# Reading a minibinder's interface with an SCP2 domain

The target is an SCP2 sterol-binding domain-containing protein from a Chloroflexota bacterium: MAAPARPFWTTPTGTPGTMPEVVLASGDEASGLANMLGTLLAQNVERHPEKYRDFRKVNASVVFDITDLGSAVTLSFAGDTCTVHEGAVGRPRVRLRTDSATLMGMSQVRIGALGLPNYIDPAGRAVLQAMARGKLRIQGIRHLVTLNRVTRLFSVV

The starting design is a 90-residue minibinder: SEEEEEEREKMREVLLKVLEILKDAVEDLEESEDDEDEDEEELKQLKALFGILVKLAKEFGPTKKLKRMIKKVQKKLEEAERKLRRRRRR

The target site combines helical residues, including R125, L128, A132, L144 and V145, with loops at L116 to I120 and I141 to H143. The binder meets it with helices 1 and 2. All structures and binding effects here are model predictions, and experiments might show otherwise. Each mutant is made from the best design so far and compared with it.

## Helix 1 beside A132 and I141

Does A25G represent an improvement in binding?

Prediction: No, a regression. The binder's A25 rests against target I141 and R142, which glycine only grazes. The pose shifts: binder V18, L22 and L29 gain contacts, while V14 and I21 lose some. The missing methyl group probably helps seat the helix.

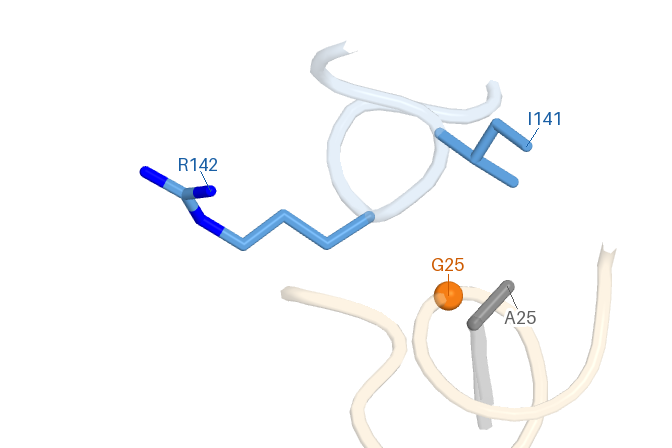
A25G beside target I141 and R142, with the old side chain gray, the new one orange and target residues blue. Only one of the repeated predictions is pictured each time, with dashes for its possible hydrogen bonds; some don't hold up in repeat predictions, and the text doesn't count them.

Might K17Y be expected to bind more poorly?

Prediction: Yes, far more poorly. The binder's K17 lies against target A132, but with tyrosine no reliable complex emerges. A rigid ring may fit badly where a flexible chain can bend aside.

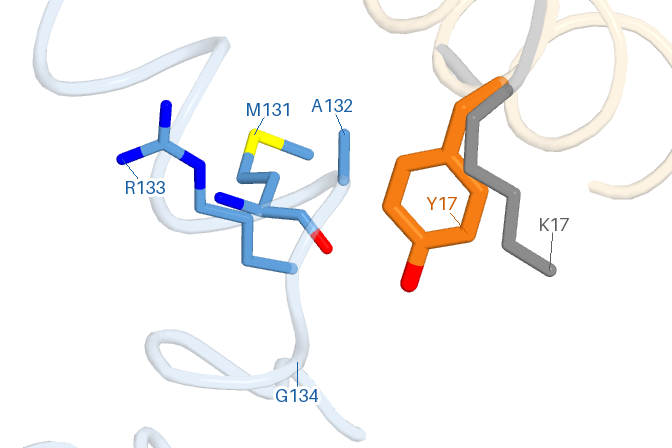
K17Y, overlaid on the earlier pose, near target M131, A132 and R133.

## Helix 2 and the surrounding face

Any binding penalty from E42M?

Prediction: Yes, a large one. The binder's E42 hydrogen-bonds to target H143 and touches V145. Methionine leaves the binding mode uncertain, perhaps because it lacks a side-chain oxygen to accept hydrogen bonds.

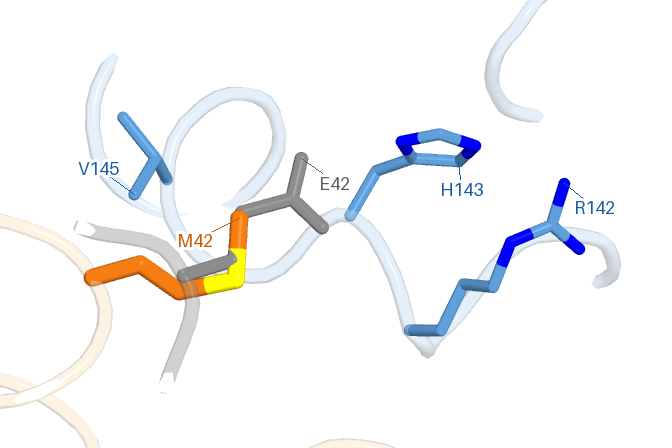
E42M with target R142, H143 and V145.

Does L49Y improve binding, or is it a liability?

Prediction: It's a serious liability. The binder's L49 nestles against target Y119 and L144, whereas the mutant has no dependable placement. Tyrosine is probably the wrong shape for this nonpolar spot.

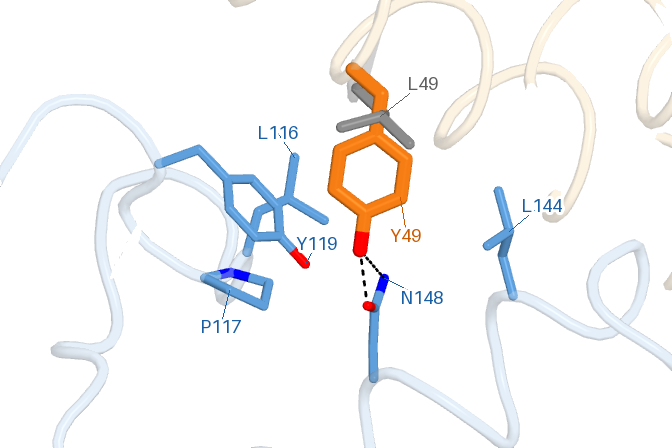
L49Y among target L116, Y119, L144 and N148.

Is I52W an improvement?

Prediction: No, a steep regression. The binder's I52 meets target L116 and Y119. With tryptophan the complex is poorly defined, suggesting too little room for a double ring.

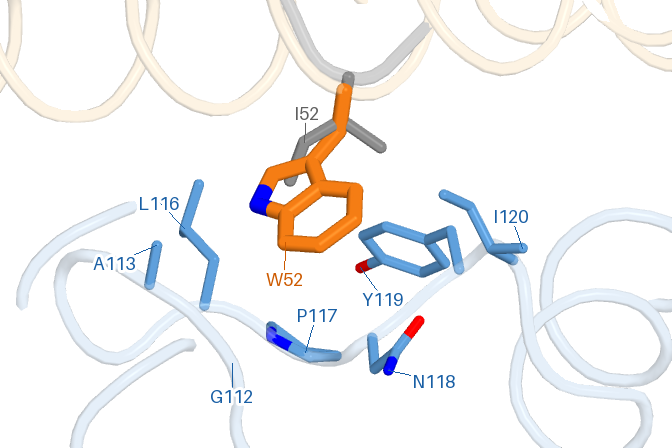
I52W near target L116, Y119 and I120.

Might A25L+Q45N+L56D be expected to bind more poorly?

Prediction: Yes, much poorer binding is expected, with no trustworthy pose. Leucine adds bulk where A25 meets target I141 and R142. Asparagine shortens Q45, which hydrogen-bonds to target N148, and aspartate puts a charge where L56 touches target I120. Any of these could be responsible.

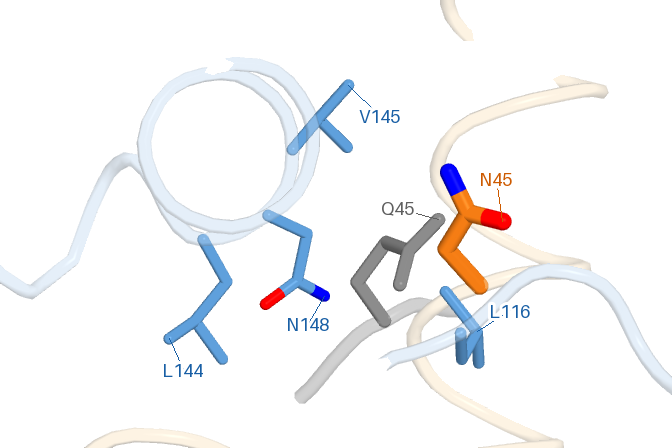
Q45N with target L116, L144, V145 and N148.

Any binding penalty from E42K?

Prediction: Yes, a heavy one, and the binder's position becomes uncertain. Like methionine, lysine cannot accept the hydrogen bonds available to glutamate around target H143. Its positive charge may also be unwelcome near target R142.

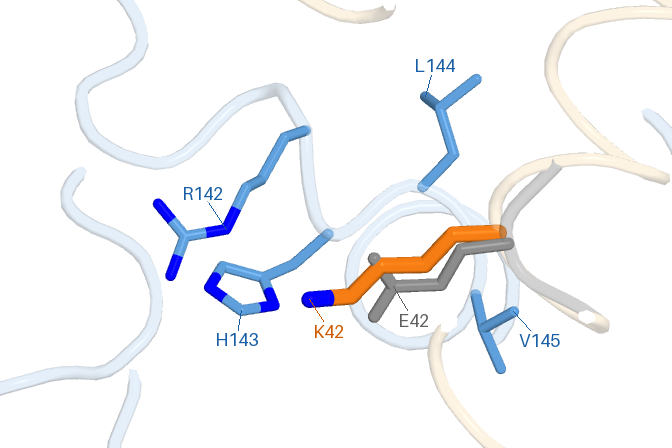
E42K, overlaid on the earlier pose, beside target R142, H143, L144 and V145.

Does I21R+E42Q+L49V improve binding, or is it a liability?

Prediction: It's a major liability, yielding no convincing complex. Arginine brings charge to I21's nonpolar contact with target M131 and I141, glutamine neutralizes E42 beside target H143, and valine shortens L49's reach toward target Y119 and L144. Their effects cannot be separated.

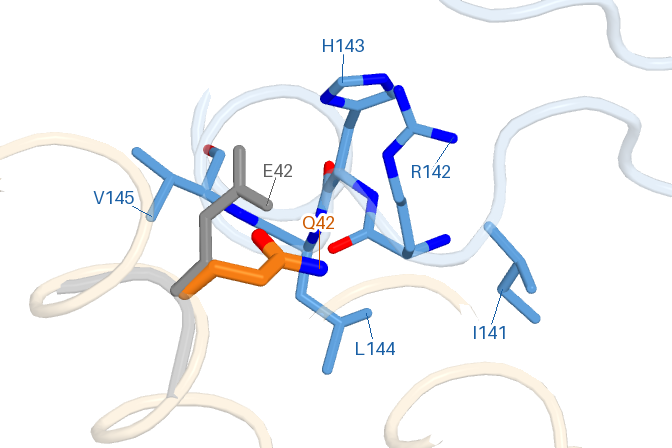
E42Q, overlaid on the earlier pose, near target R142, H143 and V145.

Does Q45E represent an improvement in binding?

Prediction: Yes, a large improvement, and it is carried forward. Like glutamine, the binder's new glutamate touches target L144 and V145 and hydrogen-bonds to N148, so the contacts alone do not explain the gain. A charged acceptor may strengthen that bond, or suit a site rich in arginine.

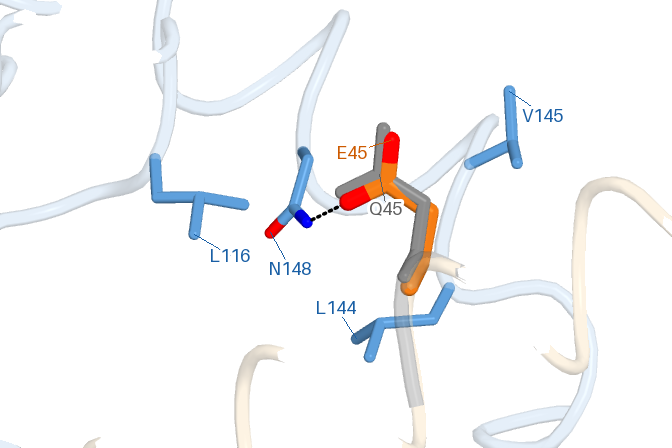
Q45E with target L116, L144, V145 and N148.

## Along helix 1 and its neighbors

Might V14T be expected to bind more poorly?

Prediction: No; it should bind better, so it joins Q45E in the best design so far. Both valine and threonine at this binder position contact target L128, Q129 and A132, leaving the cause unclear. Threonine keeps the branched shape, and its hydroxyl may suit the partly polar surroundings.

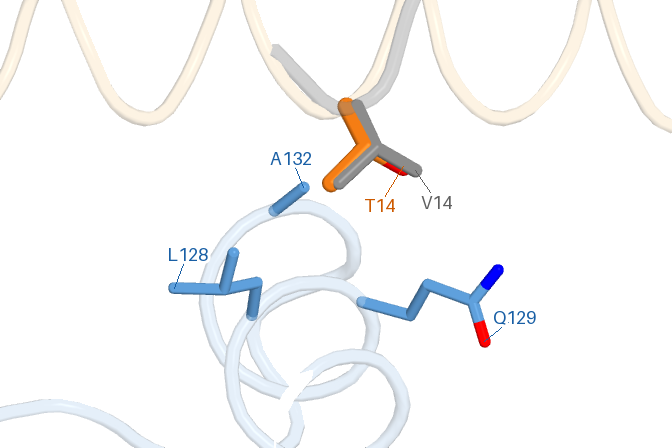
V14T against target L128, Q129 and A132.

Any binding penalty from V26A?

Prediction: Yes, a large penalty. Neither side chain at binder position 26 holds a lasting contact with the target. Yet binder M11 loses target Q129, and binder L49 loses target L144. Valine may support the binder's fold and thereby position the residues that do touch.

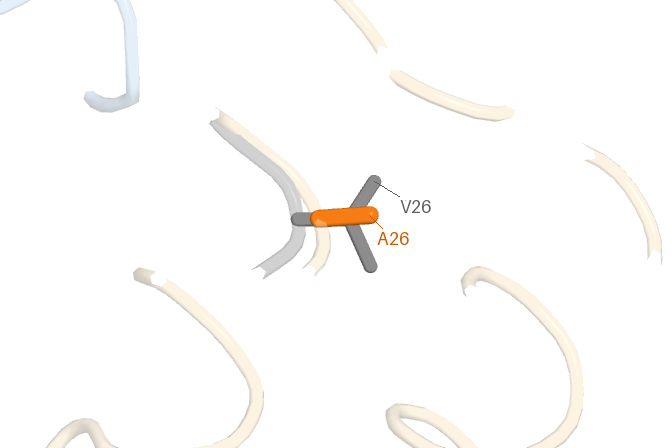
V26A, with no target residue close enough to be drawn.

Does V18F improve binding, or is it a liability?

Prediction: It's a severe liability. The binder's V18 sits against target L128, and with phenylalanine no clear binding mode remains. Being nonpolar seems insufficient here, as the ring probably crowds the interface.

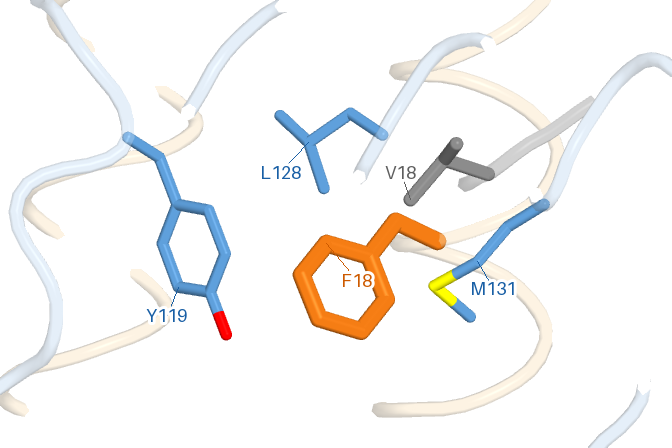
V18F near target Y119, L128 and M131.

Is V18N+D28L+L53A an improvement?

Prediction: No, a sharp regression, with the complex unresolved. The binder's V18 and L53 both touch target L128; one becomes polar and the other shrinks. Leucine also removes D28's negative charge beside target R142. All are plausible costs, but none is isolated.

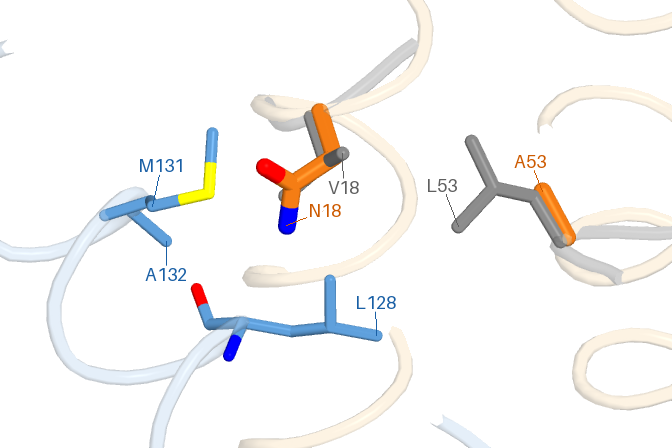
V18N and L53A, overlaid on the earlier pose, near target L128, M131 and A132.

## The margins of the site

Might L29M+D34K+F60L be expected to bind more poorly?

Prediction: Yes, far more poorly, and no pose is credible. The binder's L29 only brushes target R142, but D34 forms a salt bridge with it that lysine cannot make. Leucine also removes the F60 ring from beside target R125. The charge reversal is a natural suspect, though it is not tested alone.

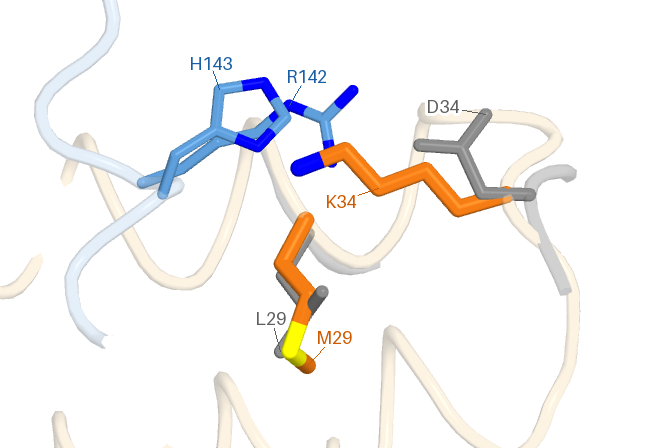
D34K and L29M, overlaid on the earlier pose, beside target R142 and H143.

Any binding penalty from K10D+E42N+R89N?

Prediction: None; it's a bonus, and all three substitutions are kept. The binder's K10 has no stable target contact, whereas D10 hydrogen-bonds to target Q129 and forms a salt bridge with R133.

In the design being modified, E42 hydrogen-bonds to the backbone of target L144 and V145. N42 keeps those bonds and the contacts with H143 and V145, and adds R142, so a negative charge appears dispensable here. Position 89, in helix 3, has no persistent target contact either way.

Elsewhere, binder S32 gains target R142, while I21 loses target I141 and A25 loses R142. The new D10 interactions could explain the gain, but no single substitution can be credited.

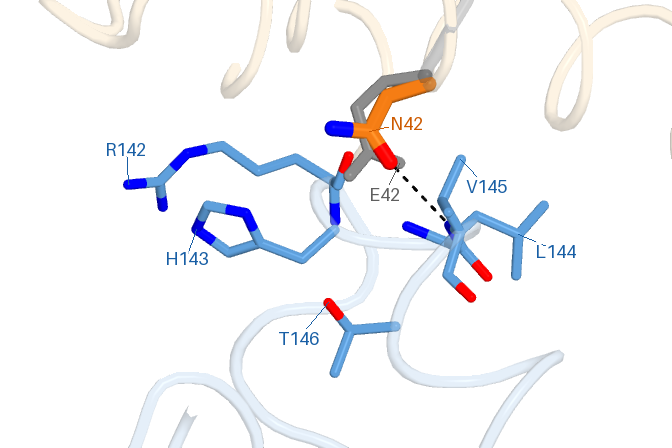
E42N with target R142, H143, L144 and V145.

## What this target wants from a binder

The best design overall carries K10D+V14T+E42N+Q45E+R89N. It is predicted to bind far better than the start, with a confidently modelled interface: SEEEEEEREDMRETLLKVLEILKDAVEDLEESEDDEDEDEENLKELKALFGILVKLAKEFGPTKKLKRMIKKVQKKLEEAERKLRRRRNR

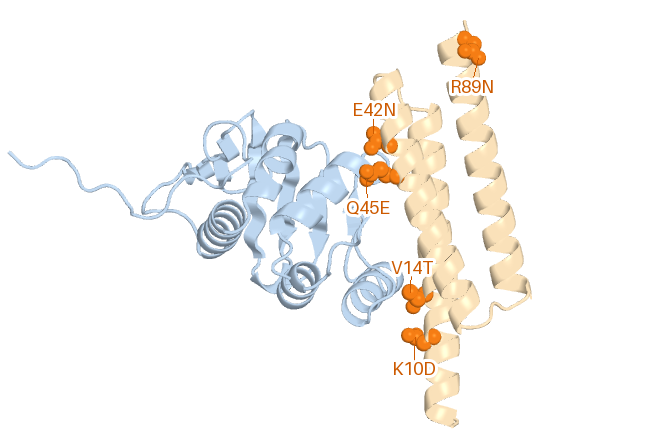
The final complex, with the target pale blue, the binder pale orange and side chains that differ from the start as orange spheres.

The predictions favor a nonpolar center of moderate-sized side chains: binder V18 and L53 against target L128, I21 against M131, and L49 and I52 against the patch formed by L116, Y119 and L144. Alanine suits binder position 25 better than glycine, and valine at 26 seems to support the interface indirectly.

Around that center, they favor polar binder residues: glutamate at 45 facing target N148, threonine at 14, and a hydrogen-bond acceptor such as asparagine or glutamate at 42. Acidic residues at 10 and 34 pair with target R133 and R142, although neither is tested alone.

The predictions argue against aromatic replacements at binder positions 17, 18, 49 and 52, methionine or lysine at 42, and trimming the side chain at 25 or 26.